Study Guide: Fitting a Small Binder to a Thioesterase

The surface in question is a helix on the target with loops on either side of it, greasy along its middle and rich in positive charge towards its edges. The target is a thioesterase from Actinoalloteichus, a member of a broad group of enzymes that cut thioester bonds, and the sequence used may be one domain of it. The binder is a 63-residue miniprotein that meets this surface with two helices joined by a loop.

Target sequence: MTSPESTPMDVPARFGHFGPAQIHFEDLDANGAVHDSRYLLLVERAVMDYWFERGWHYDPPLSRFDDVCLVVRHVAIGFHTPIIGVGPITVHFWIDQVATSSLTYGFHVLSADLSVLHAEGSRTQVRSDPSTHHPITLSVEMVAEAHRLRRPRGFALGG

Starting binder sequence: MTEKQKRKEAVLEALRQAYFAIHAEFFDADINPSKDLSPEDEERAQDILDAILDLFSAVEAIQ

Every structure here is modelled, and every stated effect on binding comes from a computed judgement of the interface, not from an experiment.

In the starting model, the binder's first helix lays Y19 and F20 on the target's V140, with Y19 also reaching V143 and F20 reaching T137. R16 rests on V140 and forms a salt bridge with E141, and H23 sits against T100. On the binder's second helix, L53 fills the space around the target's V143, A144 and H147, and F56 covers V140, E141 and A144. Around these greasy contacts lie polar ones: D47 and D50 pair with the target's R153, D50 also rests on H147, D54 hydrogen-bonds to H147, and E60 pairs with R64.

Each trial below changes the working design, meaning the best one so far. Try to answer each question before reading on.

1. How does the variant with Y19H, Q46I and D47E stack up against the working design on binding? Prediction: Behind it, so the working design stays as it was. Before the swaps, the binder's Y19 covers the target's V140 and V143, D47 forms a salt bridge with R153, and Q46 only grazes R153. With all three changed, the model gives no placement of the binder that can be trusted, so the new contacts are unknown. One plausible reason is that histidine is smaller and more polar than tyrosine, a poorer match for two valines. The trial cannot say which swap does the harm.

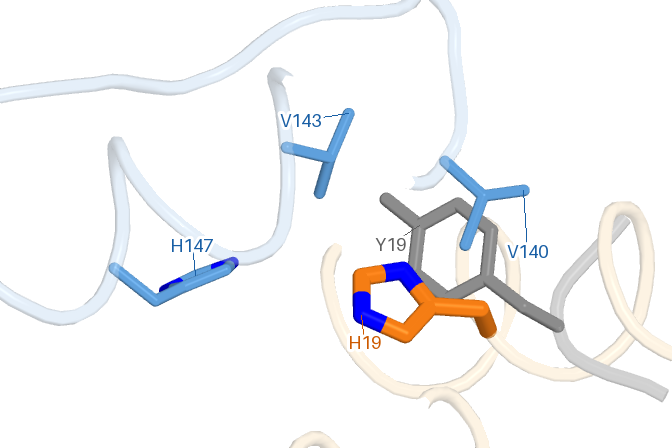
Close-up of Y19H, with the old side chain in gray, the new one in orange and the target's V140, V143 and H147 in blue. Throughout, dashed lines are the polar contacts of just the one model drawn; the text goes by what most predictions agree on, which may be fewer bonds.

2. Had R16Q and E60M been made, would the binder have held onto the target more firmly? Prediction: No, less firmly, and neither swap is kept. These binder residues sit on different helices, and each holds a salt bridge: R16 with the target's E141, while also resting on V140, and E60 with R64. Glutamine and methionine carry no charge, so neither can form such a pair, which probably accounts for the loss. The variant's pose is too uncertain to show what replaces those contacts, and the two effects cannot be separated.

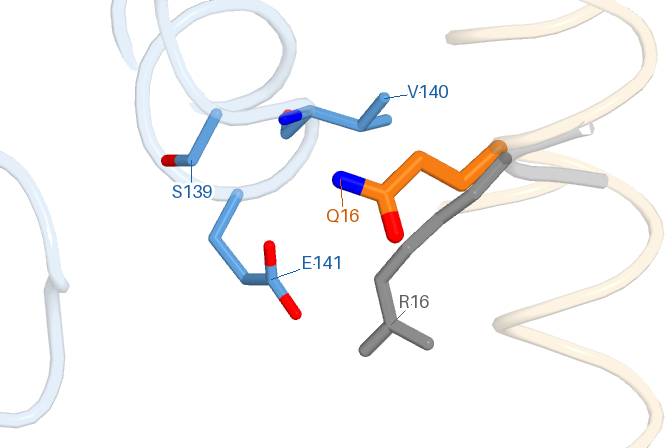
Close-up of R16Q, the variant laid onto the earlier design's pose, with the target's S139, V140 and E141.

3. Would you expect Y19H together with L53F to help this binder engage the target? Prediction: No, the pair should hinder engagement, and the working design is unchanged. Y19 lies over the target's V140 and V143 from the first helix, while L53 reaches V143, A144 and H147 from the second. Once both are swapped, the model no longer settles on a reliable arrangement. Phenylalanine is greasy like leucine but bulkier, so it may be too large for a space that leucine already fills. That remains a guess, since Y19H is present too.

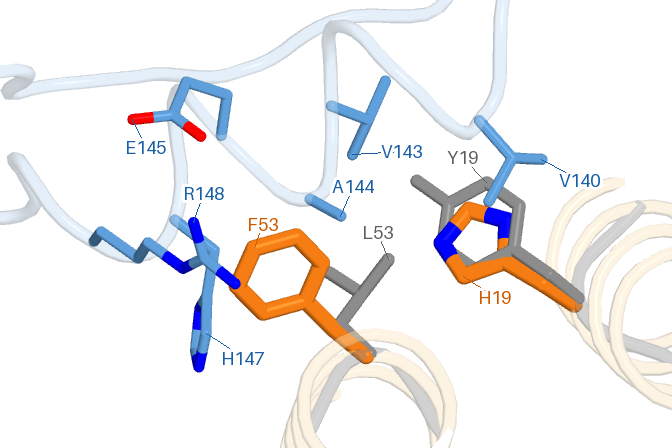
Close-up of L53F and Y19H, the variant laid onto the earlier design's pose, with the target's V140, V143, A144, E145, H147 and R148.

4. Is binding better after F20E and D50E, or not? Prediction: Not better; it is about the same, and the working design is kept. On the first helix, E20 still rests on the target's V140 but gives up F20's contact with T137, and neighbouring Y19 loses its hold on V143. On the second helix, E50 stays against H147 and trades D50's salt bridge with R153 for one with R150. Aspartate and glutamate carry the same charge, which may be why position 50 simply finds another arginine. Any gain or loss from one swap could be hidden by the other.

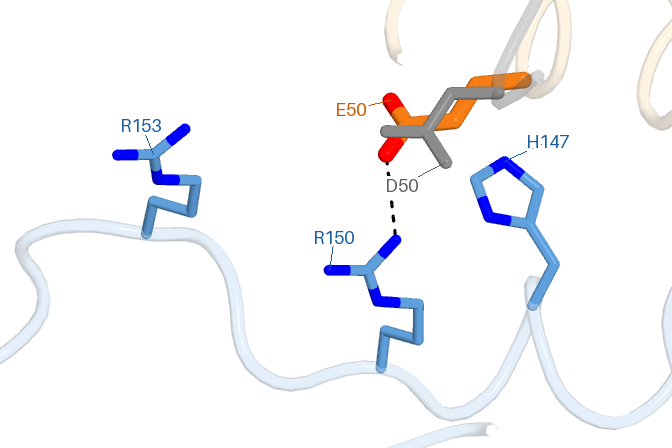
Close-up of D50E, with the target's H147, R150 and R153.

5. How does the I31D variant stack up against the working design on binding? Prediction: Ahead of it, so I31D is carried forward. Position 31 is in the binder's loop, where I31 has no lasting contact with the target. D31 lies against the target's V98 and A99, and its neighbours join in: the backbone of A29 hydrogen-bonds with T100, including backbone to backbone, and the backbone of D30 hydrogen-bonds to Q97. A likely reason is that a short, polar side chain suits a loop lying close to the target better than a greasy one does. As the only swap, I31D accounts for the whole predicted gain.

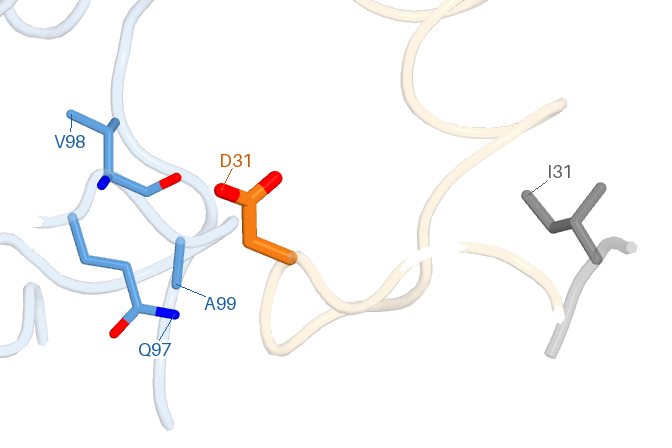
Close-up of I31D, the old binder laid onto the new pose, with the target's Q97, V98 and A99.

6. Had Y19D, F20L and F56I been made, would the binder have held onto the target more firmly? Prediction: No, far less firmly, and all three are dropped. In the working design, Y19 touches the target's V143, F20 covers T137 and V140, and F56 covers V140 and E141. The variant yields no dependable pose. All three swaps remove an aromatic ring, and the likely cost is lost greasy surface over the target's valines. How that cost divides among the three is unknown.

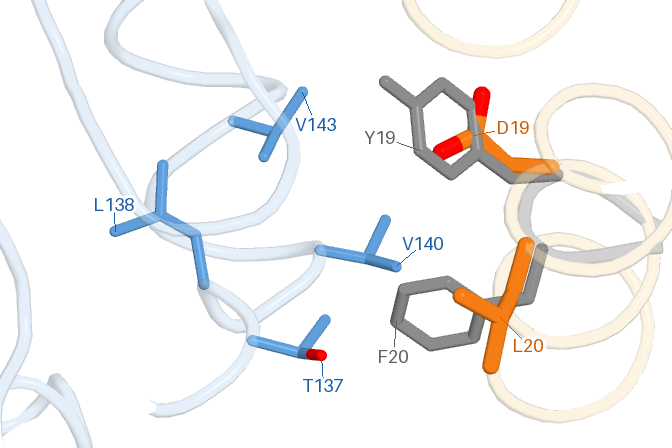
Close-up of Y19D and F20L, the variant laid onto the earlier design's pose, with the target's T137, L138, V140 and V143.

7. Would you expect D31Y with D54S to help this binder engage the target? Prediction: No, it should hinder engagement badly, and the working design stands. D31 is the loop residue resting on the target's V98 and A99, and D54, on the second helix, hydrogen-bonds to H147. After the swaps, the model cannot place the binder with any certainty. Tyrosine is much larger than aspartate, so it may crowd a loop that sits close to the target. D54S could share the blame.

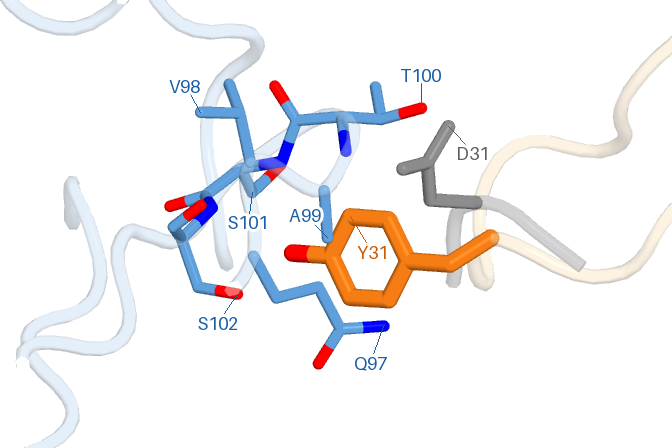
Close-up of D31Y, the variant laid onto the earlier design's pose, with the target's Q97, V98, A99, T100, S101 and S102.

8. Is binding better after F20W, H23S and S57T, or not? Prediction: Better, yes, and by a wide margin, so all three join the working design. W20 spreads over the target's T100, T137, L138, V140 and V143, where F20 met only T137 and V140, and its side chain hydrogen-bonds to the backbone of L138. The other two positions change little: H23 only brushed T100 and S23 has no steady contact, while T57 keeps the same light touch on A144 and R148 that S57 had. Tryptophan is larger than phenylalanine and can hydrogen-bond, which fits the gain, although no variant tests F20W alone.

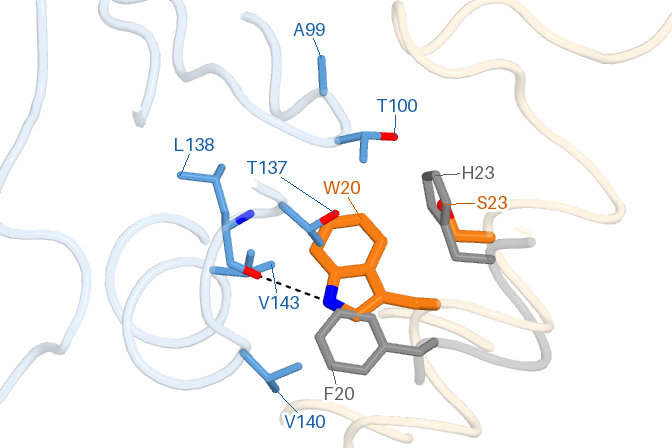
Close-up of F20W and H23S, with the target's A99, T100, T137, L138, V140 and V143.

9. How does the variant with L15I and D50Y stack up against the working design on binding? Prediction: Ahead of it, and both swaps are carried forward. Position 15, on the first helix, has no steady contact with the target before or after. At position 50, D50 rests on H147, whereas Y50 covers both H147 and R150 and hydrogen-bonds to R150. Elsewhere on the second helix, E43 comes to rest on R153. Tyrosine offers a broad ring as well as a polar group, which probably suits this mixed patch, though the two swaps are not tested separately here.

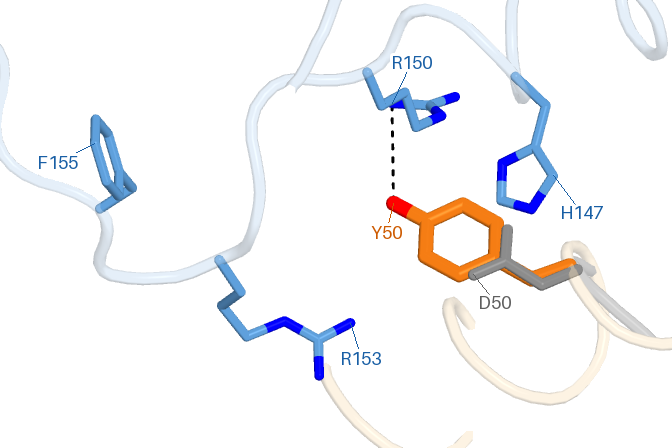
Close-up of D50Y, with the target's H147, R150, R153 and F155.

10. Had D30N been made, would the binder have held onto the target more firmly? Prediction: No, about as firmly as before, and the working design keeps D30. This loop residue meets the target through its backbone, which hydrogen-bonds to Q97, and N30 makes the same bond. The swap removes a negative charge, but that side chain has no listed partner on the target, which probably explains why so little changes.

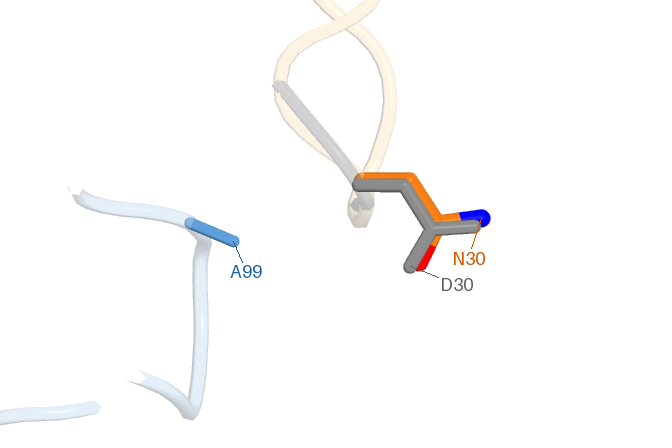
Close-up of D30N, with the target's A99.

11. Would you expect L53I and E60L to help this binder engage the target? Prediction: No, they should hinder it severely, and neither is kept. L53 fills the space beside the target's V143, A144 and H147. E60 pairs with R64, although it also sits near the like-charged E141. The variant has no trustworthy pose. Leucine in place of glutamate gives up the charge that attracts R64, a probable part of the loss. Isoleucine is as greasy as leucine but differently shaped, and its share cannot be told apart.

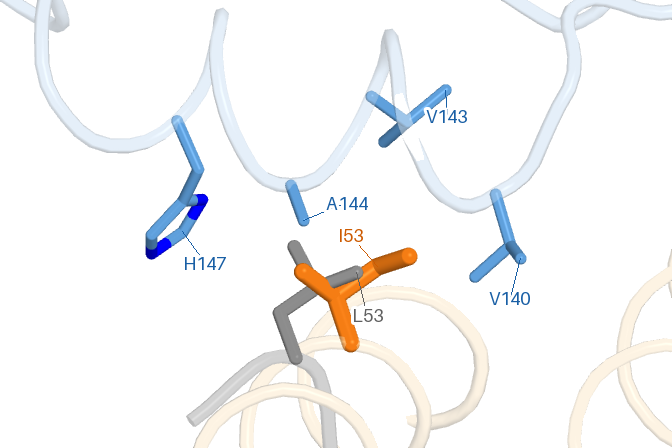
Close-up of L53I, with the target's V140, V143, A144 and H147.

12. Is binding better after T57D, or not? Prediction: Not. It's far worse, and T57 stays. On the second helix, T57 only grazes the target's A144 and R148. D57 forms a salt bridge with R148, which looks like an improvement, while E43 loses its contact with R153. That modest loss does not explain so large a predicted fall, and the cause remains open. Since T57D is the only swap, the fall does belong to it.

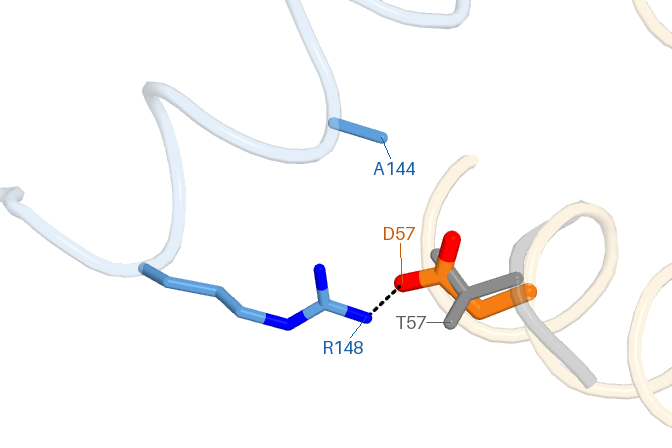
Close-up of T57D, with the target's A144 and R148.

13. How does the variant with A14K, W20L and Y50D stack up against the working design on binding? Prediction: Far behind it, and none of the three is adopted. L20 keeps only V140 out of W20's broad set of contacts and loses the hydrogen bond to the backbone of L138. D50 still touches H147 and forms salt bridges with R150 and R153, and D54 gains a hydrogen bond to H147. The loop loosens: A29's backbone-to-backbone bond with T100, D30's bond to Q97 and D31's contact with V98 all disappear. Position 14 has no steady contact either way. The smaller leucine probably leaves much of the target's surface uncovered, but the swaps are not separated.

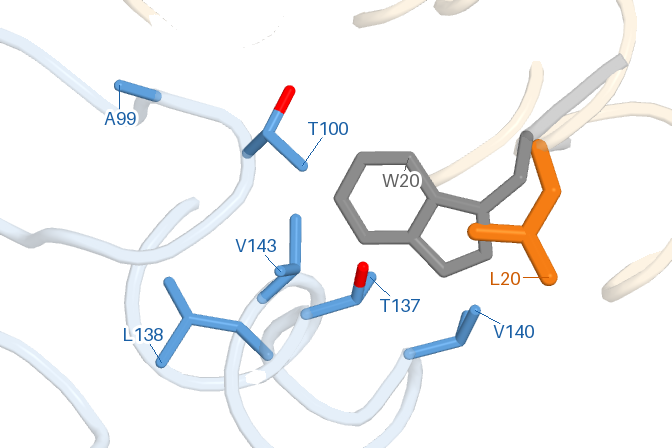
Close-up of W20L, with the target's A99, T100, T137, L138, V140 and V143.

14. Had Y50E been made, would the binder have held onto the target more firmly? Prediction: No, less firmly, so Y50 remains. E50 still rests on the target's H147 and gains a salt bridge with R153, but the contact and hydrogen bond that Y50 makes with R150 are gone. The new charge pair apparently does not make up for the lost aromatic surface. With no other swap present, this trial isolates tyrosine's predicted advantage over glutamate here.

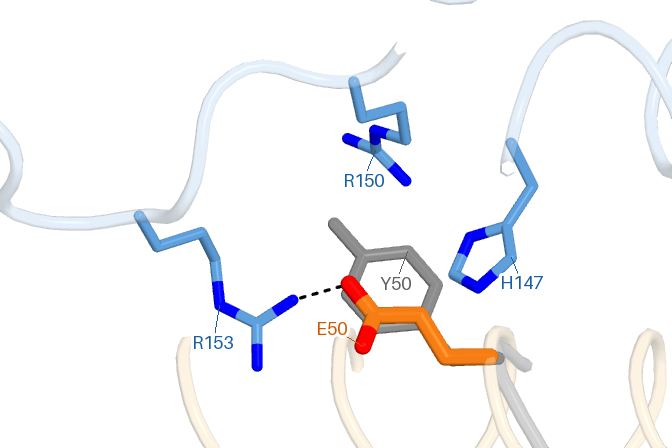
Close-up of Y50E, with the target's H147, R150 and R153.

15. Would you expect W20L with A29E to help this binder engage the target? Prediction: No, it should hinder engagement greatly, and the working design is unchanged. L20 again holds only V140. In the loop, E29 just skims T100, where A29's backbone had hydrogen-bonded to it. D30 loses its bond to Q97, and D31 leaves Q97 and V98 but hydrogen-bonds to T100; D54 also gains a bond to H147. Glutamate is much bulkier than alanine and may push the loop away, though W20L could account for much of the loss.

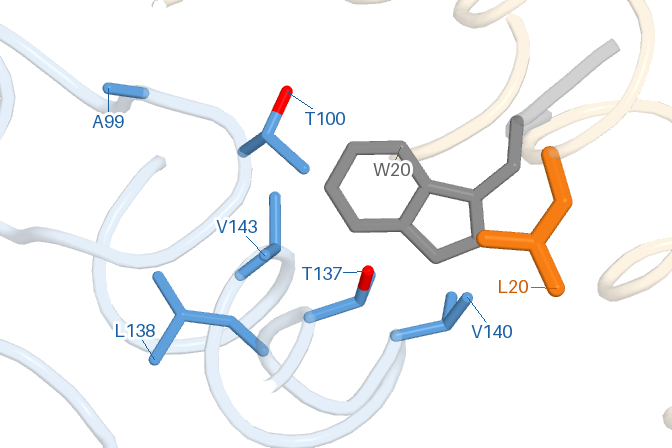
Close-up of W20L, with the target's A99, T100, T137, L138, V140 and V143.

16. Is binding better after D31K, L53Q and D54E, or not? Prediction: Not. It's much worse, and the working design stands. D31 touches the target's Q97, V98 and A99, L53 fills the space by V143, A144 and H147, and D54 barely meets H147. The variant's pose cannot be relied on. Glutamine is polar where leucine is greasy, a likely mismatch with V143 and A144, but the longer, positively charged lysine in the loop may matter just as much.

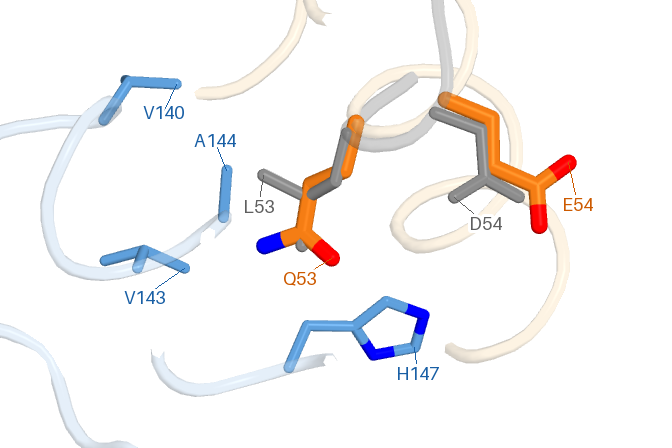
Close-up of L53Q and D54E, the variant laid onto the earlier design's pose, with the target's V140, V143, A144 and H147.

The best design overall is the one reached in trial 9. It differs from the start by L15I, F20W, H23S, I31D, D50Y and S57T, and it is predicted to bind far better than the start, with a confidently modelled interface.

Best binder sequence: MTEKQKRKEAVLEAIRQAYWAISAEFFDADDNPSKDLSPEDEERAQDILYAILDLFTAVEAIQ

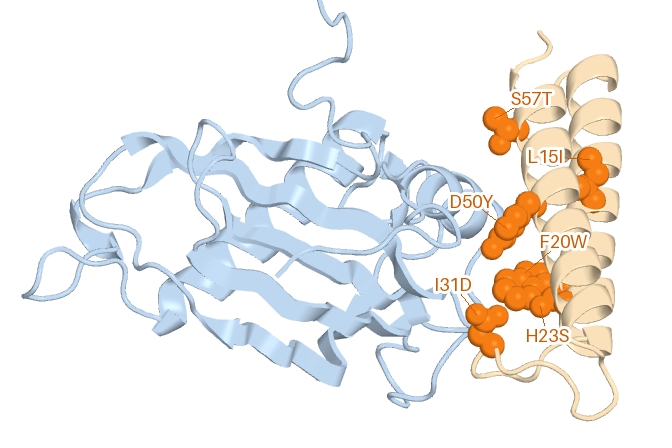
The whole final complex, with the target in pale blue, the binder in pale orange and the side chains that differ from the start shown as orange spheres.

What does this target want from a binder? The predictions favor a broad greasy core over the target's V140, V143 and A144. Position 20 carries much of it and seems to want tryptophan: both variants with leucine there fall far behind, though each contains other swaps. Y19, L53 and F56 are also best left alone. Every variant that changes one of them does worse, but never as a lone swap, so their separate worth is uncertain.

Around that core, charge should match charge. R16 facing E141 and E60 facing R64 look worth keeping, again on the evidence of combined swaps. Yet an added salt bridge is no guarantee. At position 50, tyrosine against H147 and R150 is predicted to beat glutamate, and at position 57, aspartate is costly despite pairing with R148, so a small, uncharged threonine is the safer choice.

The loop needs to lie close to Q97, V98, A99 and T100. Aspartate at position 31 is clearly favored over isoleucine, while the variants with tyrosine or lysine there, alongside other swaps, do far worse. Small A29 also appears to suit this close approach. D30 tolerates asparagine, since its backbone makes the contact. What the predictions advise against, then, is shrinking the aromatic cover, putting bulk into the loop, or trading good surface contact for one more charge pair.